# Fitting a helical minibinder to a BLUF domain protein

The surface in question belongs to a BLUF domain-containing protein from Rhodothermales. It runs from a helix and a largely nonpolar loop, across a strand, to a helical region where a tryptophan sits among charged residues. A 65-residue minibinder covers it with two helices.

Target: MYALLYRSRARPGLLASDLNHIIETAEARNSDLDVTGLLLYGQLAVVPGAPGEFVQWIEGTEEAVEGLYAEIATDKRHFDPEVLARGPIRELQGANGAFVPSGRLFPTWSMGLVRLSELPATLSGFLEFARDWDRQVATMA

Starting binder: MIEALKRRLGLIAETMAEIRGTIEALKGDPAQNEHMKQLLRLLQRQYRDFAARLREAERAERARQ

Computed backbone of the complex, before any changes:
Amino acid sequence: MYALLYRSRARPGLLASDLNHIIETAEARNSDLDVTGLLLYGQLAVVPGAPGEFVQWIEGTEEAVEGLYAEIATDKRHFDPEVLARGPIRELQGANGAFVPSGRLFPTWSMGLVRLSELPATLSGFLEFARDWDRQVATMA
Amino acid sequence: MIEALKRRLGLIAETMAEIRGTIEALKGDPAQNEHMKQLLRLLQRQYRDFAARLREAERAERARQ
Repeated sequence: MYALLYRSRARPGLLASDLNHIIETAEARNSDLDVTGLLLYGQLAVVPGAPGEFVQWIEGTEEAVEGLYAEIATDKRHFDPEVLARGPIRELQGANGAFVPSGRLFPTWSMGLVRLSELPATLSGFLEFARDWDRQVATMA
Repeated sequence: MIEALKRRLGLIAETMAEIRGTIEALKGDPAQNEHMKQLLRLLQRQYRDFAARLREAERAERARQ
């Protein structure tokens, strides 16, 4: 399986209704594409309207993942997207062998809201975060 | 696994408390107040999801004993 990890900055003025719309459309679309993963949105809760940040891992076939990212990269709800990693999942996880042999980190696609301070900034940081976020991957425990 | 779920629930609860404080502070700004209330509803859904996972993990642990 193939994956892509990116981060981006949410558009100033992004509303919770925009987040709801993202969830609804992404759940259906990603299921149809057999894309699984995790979208994280982080925001400072004490500063309403302050821009948040996105971090997303999408996984599936290379064609599905790269095609989906091409659409994501032009989405007006965020800007300055930066790919942190892309490629075959077993190569991204490195030599430590912590991941499930199924070739996927996540059983479905989902979204999580977190504190801005929790957002991973690197591939290794994201992989550590993912281990604690979804425990359906038994070999990670 | 149970400990990680409890830790996540704690973080979600702390974030919800911070958002409730922000909602209180924004009584004079209805648009921003509603925005924060919608964020709170999304987190409440997330909390229930992790809480259900924790209950399932605890049942499975008891069944093995």

All structures here, and all verdicts on whether binding rises, falls or holds, come from computation rather than measurement. Each trial makes replacements in the parent, meaning the best binder so far.

## The central strand and its flanks

Trial 1 combines I19A, at a contact with target A45, and Q46V, whose glutamine hydrogen-bonds to the backbone of target L113 and touches target W133. Swap these in and the binder ends up far weaker in the prediction. Valine cannot make that hydrogen bond and alanine offers less packing, so either could be responsible.

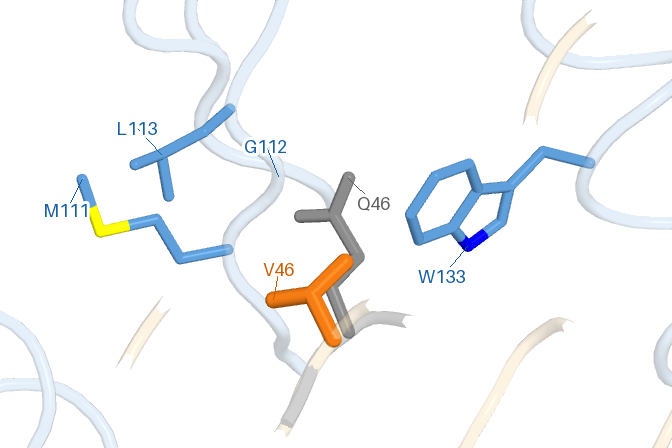
Q46V beside target L113 and W133, with the old side chain gray, the new one orange and target residues blue. Throughout, dashed lines are the polar contacts of just the one model drawn; only those that persist from model to model count as bonds in the text.

Trial 2 makes L11A, L39F and L42A. Binder L11 grazes target R115 and E118, L39 meets target A16, and L42 nestles against target L19, N20 and L113. Once these are in, the binder is predicted to hold far more loosely. A cavity at 42 or crowding at 39 is plausible.

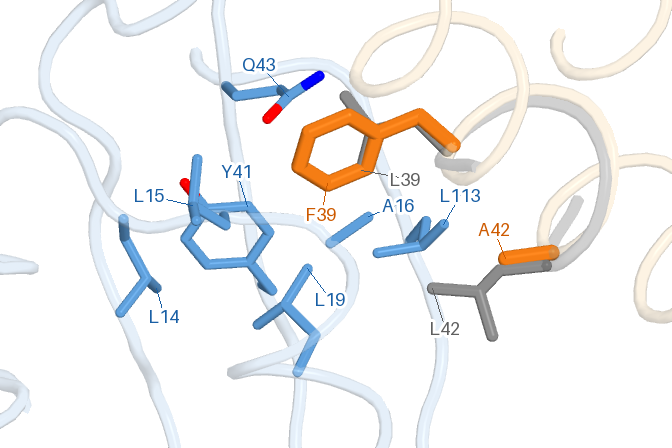
L39F and L42A near target A16, L19 and L113.

Trial 3 pairs E14D with F50E. Binder E14 forms a salt bridge with target R115, and F50 rests on target W133. The modelled interaction suffers badly. Aspartate may be too short for the bridge, while glutamate puts a charge where an aromatic ring covers the tryptophan.

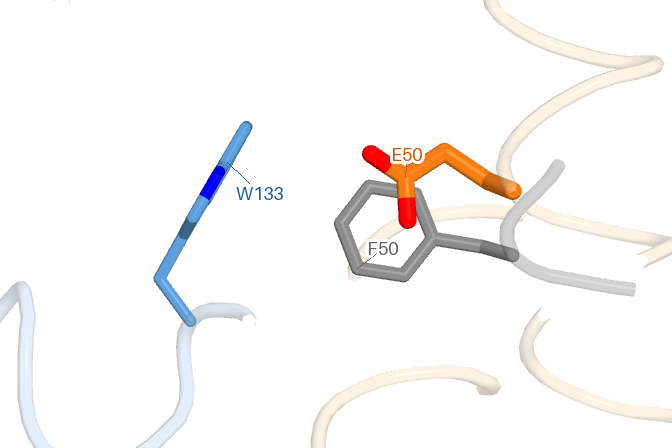
F50E next to target W133.

## Around the target's tryptophan

Trial 4 tries A4Y, where alanine just reaches target D132, and R53H, where arginine hydrogen-bonds to the backbone of target W133. Against the target, this makes for an essentially unchanged binder in the model, so the parent stays. Y4 lies against target D132 and W133, but H53 has no stable partner, and binder L39 and Q46 lose some packing. Gains and losses may cancel.

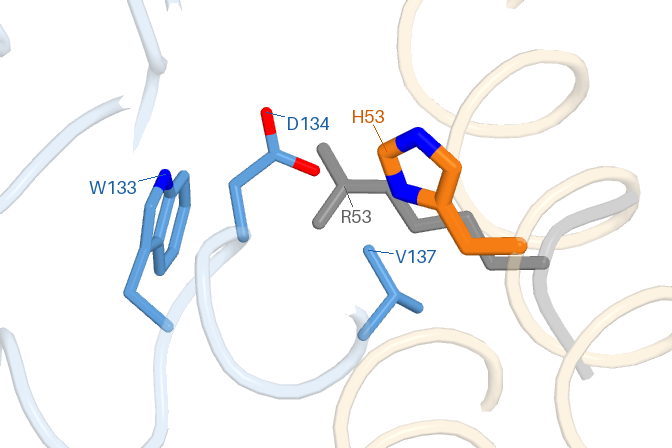
R53H with target W133, D134 and V137.

Trial 5 makes M1S and L11Q, replacing residues that only brush the target, M1 at target R135 and L11 at target R115 and E118. Swap them in and predicted binding ends up weaker. Such faint contacts do not explain the drop.

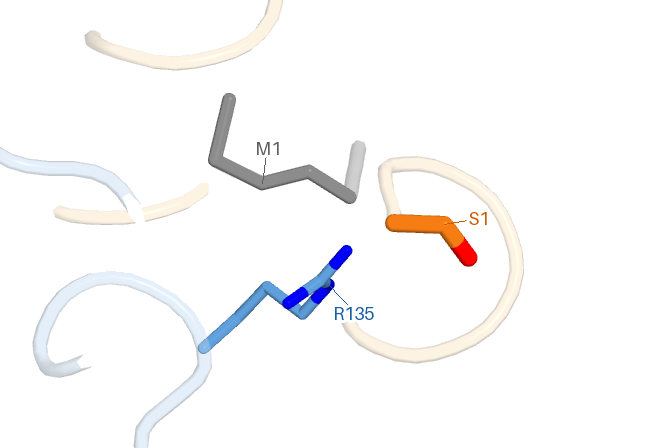
M1S beside target R135.

## The target's loop and neighboring strand

Trial 6 combines I19S, R45A and Q46F. Binder I19 touches target A45, R45 skims target N20, and Q46 contacts target W133 and the L113 backbone. With these in place, the binder is expected to grip far more loosely. As in trial 1, position 19 shrinks and 46 loses its hydrogen-bonding amide, suggesting a shared cause.

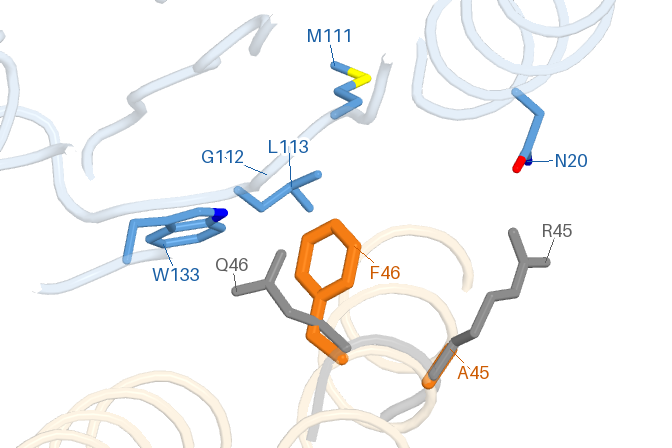
Q46F and R45A, laid onto the parent's pose, near target N20, L113 and W133.

Trial 7 makes T22F, L43I and Q46M. Binder T22 hydrogen-bonds to the backbone of target A45 and touches target P48, while L43 and Q46 both engage target L113. The computed interaction suffers. Removing the polar groups that bond to the target's backbone is a likely cause, though no replacement is isolated.

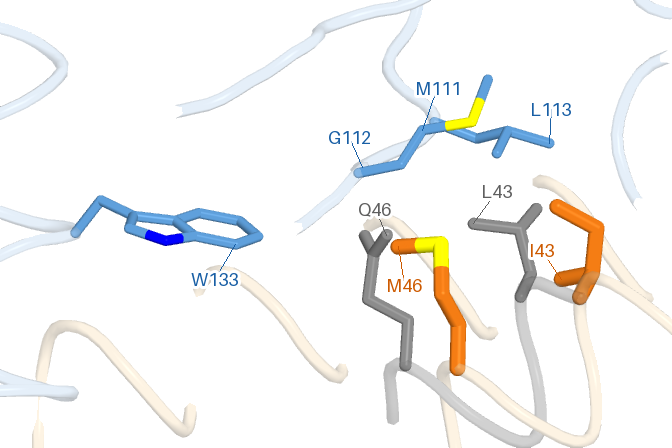
Q46M and L43I facing target G112, L113 and W133.

Trial 8 tries R7N, M36I and L39I. Binder R7 hardly reaches target D132, M36 lies against target A45 and P48, and L39 meets target A16. Together they make for a worse predicted binder. Isoleucine branches close to the backbone and may fit these helical sites poorly.

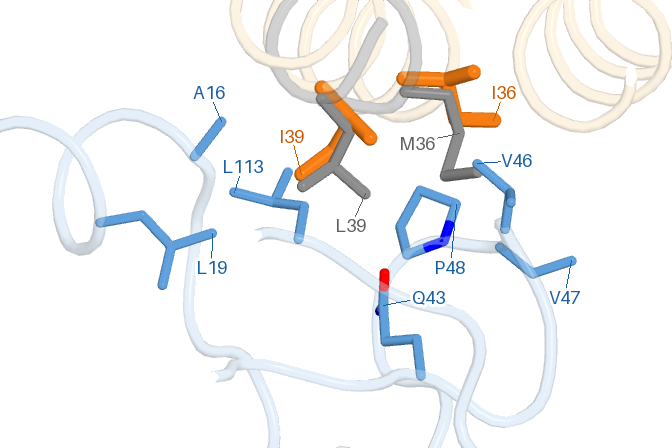
L39I and M36I near target A16, V46 and P48.

## The charged patch

Trial 9 pairs A4K, at the fringe of target D132, with I19V, at the contact with target A45. Swap these in and the modelled binder ends up about level with the parent, which is kept. K4 forms a salt bridge with target D132, and V19 meets target V46, as do binder T22 and M36. An exposed salt bridge may gain little because water competes for both charges.

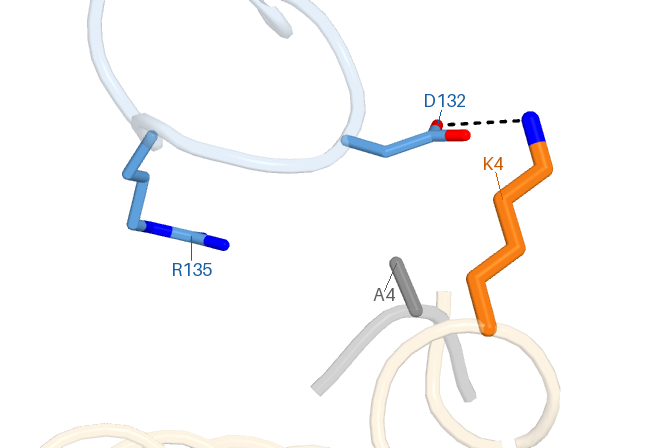
A4K with target D132 and R135.

Trial 10 makes R8T alone. The arginine forms a salt bridge with target E118 and leans on target W133. Once threonine takes over, predicted binding is far looser. It has neither the charge nor the reach of arginine, and probably gives up both contacts.

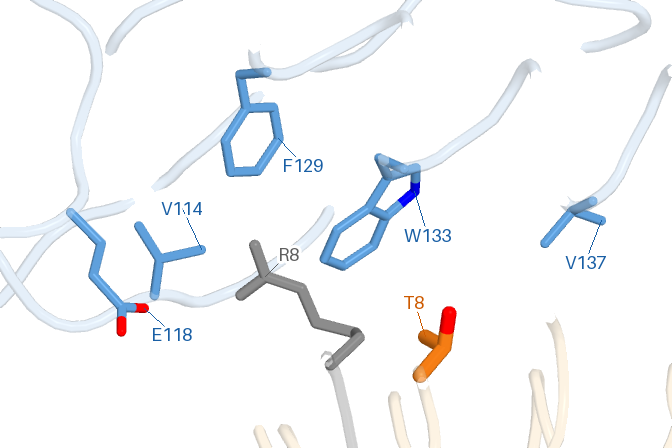
R8T near target E118, F129 and W133.

Trial 11 replaces the same arginine through R8I and adds H35Y, where histidine touches target L15 and A16 and hydrogen-bonds to the latter's backbone. The predicted interaction suffers heavily. Losing R8 could suffice, so tyrosine's effect is unknown.

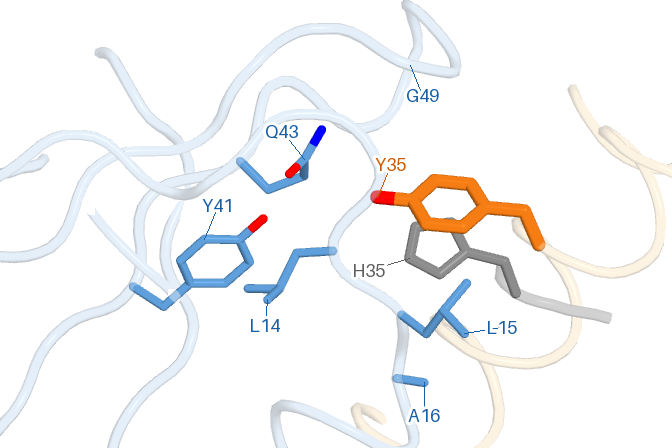
H35Y beside target L15 and A16.

Trial 12 combines R8V, at the contact with target E118 and W133, and L43I, at the contact with target L113. This makes for a far worse binder in the model. Again, a short uncharged residue at 8 is the likeliest reason.

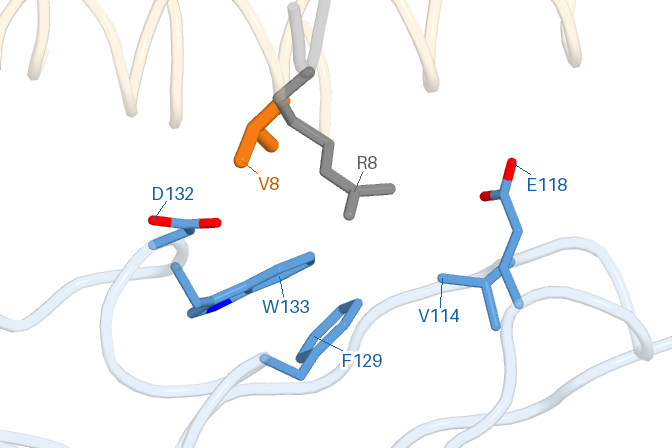
R8V facing target E118 and W133.

## Between strand and loop

Trial 13 makes T15W and Q32L. Binder T15 hydrogen-bonds to target R115, and Q32 rests on target P48. Swap both in and the binder ends up stronger in the prediction, becoming the parent. W15 spreads over target A45, L113, V114 and R115, while L32 keeps the proline contact and binder L39 leaves target A16. The broad indole ring probably supplies the gain by burying more surface, although it is not tested alone.

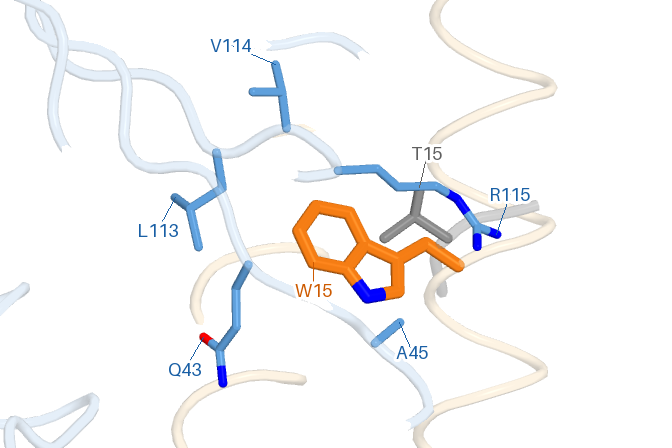
T15W among target A45, L113, V114 and R115.

Trial 14 tries R8K, M36V and Q46Y. In this parent, R8 engages target E118 and W133, M36 touches target P48, and Q46 contacts target L113 and W133. With all three in, the binder is expected to hold far more loosely. Keeping a positive charge at 8 does not rescue this set. Lysine may substitute poorly for arginine's flat head group, or tyrosine may disrupt the backbone hydrogen bond made by Q46.

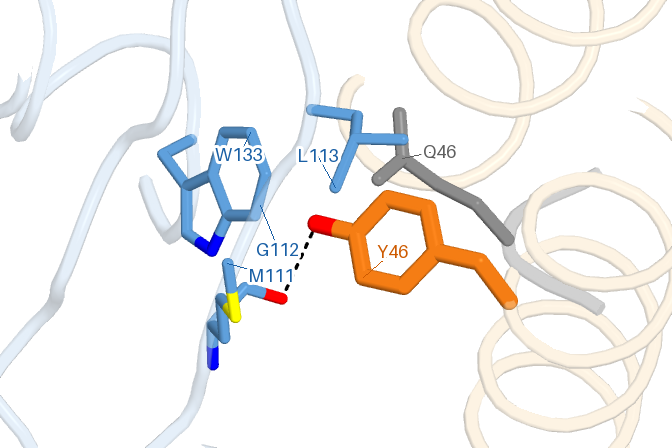
Q46Y near target L113 and W133.

Trial 15 makes only L43H, at a leucine lying against target L113. The modelled interaction benefits, and H43 is carried forward. Histidine retains that contact, while binder W15 and I19 pick up target V46. W15 leaves target A45 and L113, and binder E18 loses its bridge to target R115. A better seating against the loop may be the reason, since the contact at 43 itself explains little.

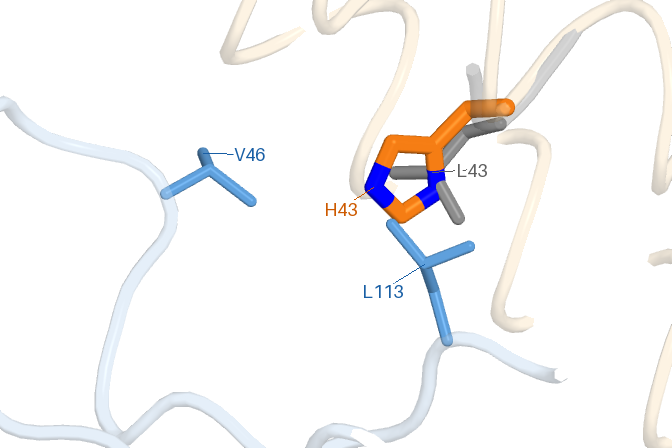
L43H with target V46 and L113.

## The rims of the interface

Trial 16 combines A4I, L32Q and H35N. Binder A4 has no stable partner in this parent, L32 touches target P48, and H35 engages target L15 and A16. These make for a better predicted binder, which becomes the parent. I4 rests against target D132 and R135, the restored Q32 still meets target P48, and N35 keeps target L15 and the hydrogen bond to the target's A16 backbone. Binder T22 gains contacts with target V46 and V47, and E18 takes over from E14 in bridging to target R115. Added packing at 4 may help, but the credit cannot be divided.

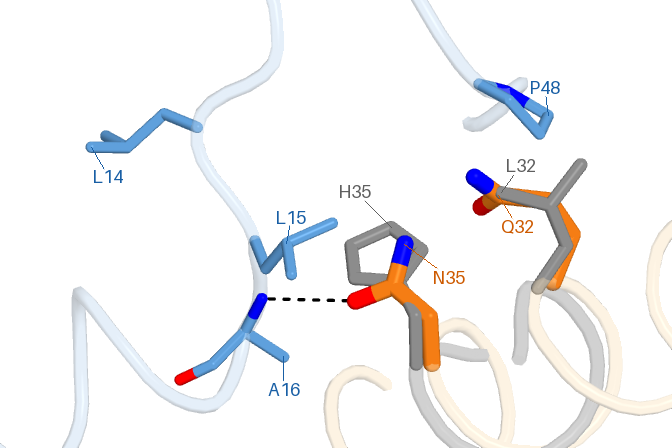
H35N and L32Q near target L15, A16 and P48.

Trial 17 makes Q38L, where glutamine now only skirts target A16, S17 and N20. Swap it in and computed binding ends up much like the parent's, so it is not kept. L38 settles on target A16 and S17, and binder E14 and L39 regain their earlier contacts. This rim may be too exposed for extra packing to count.

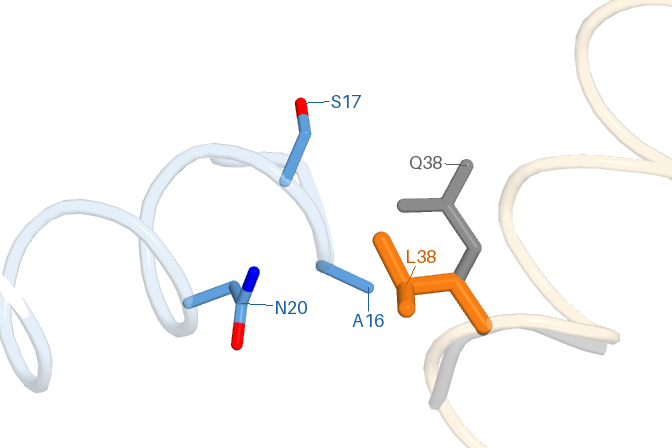
Q38L beside target A16, S17 and N20.

## What the target wants

The best design is that of trial 16, which carries A4I, T15W, H35N and L43H. It is predicted to bind far better than the start, with a confidently modelled interface.

Final binder: MIEILKRRLGLIAEWMAEIRGTIEALKGDPAQNENMKQLLRLHQRQYRDFAARLREAERAERARQ

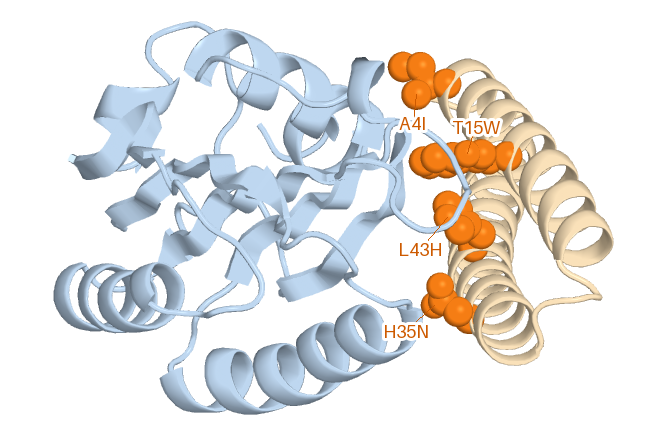
The final complex, with the target pale blue, the binder pale orange and side chains that differ from the start as orange spheres.

On the binder's first helix, the predictions favor arginine at 8, spanning target E118 and W133, and apparently a large aromatic at 15, over target Q43, V46, V114 and R115. On the second, they favor histidine over leucine at 43, the only gain traced to a single replacement.

The remaining preferences rest on combined replacements. They point to polar side chains that can bond to the target's backbone (T22, Q46, and asparagine or histidine at 35), surrounded by nonpolar packing from I19, M36, L39, L42, F50 and perhaps I4. The changes to avoid are short uncharged residues at 8 and, less certainly, nonpolar or aromatic residues at 46, a negative charge at 50, and very small side chains at 19 or 42. Extra contacts at the rim do not reliably improve predicted binding.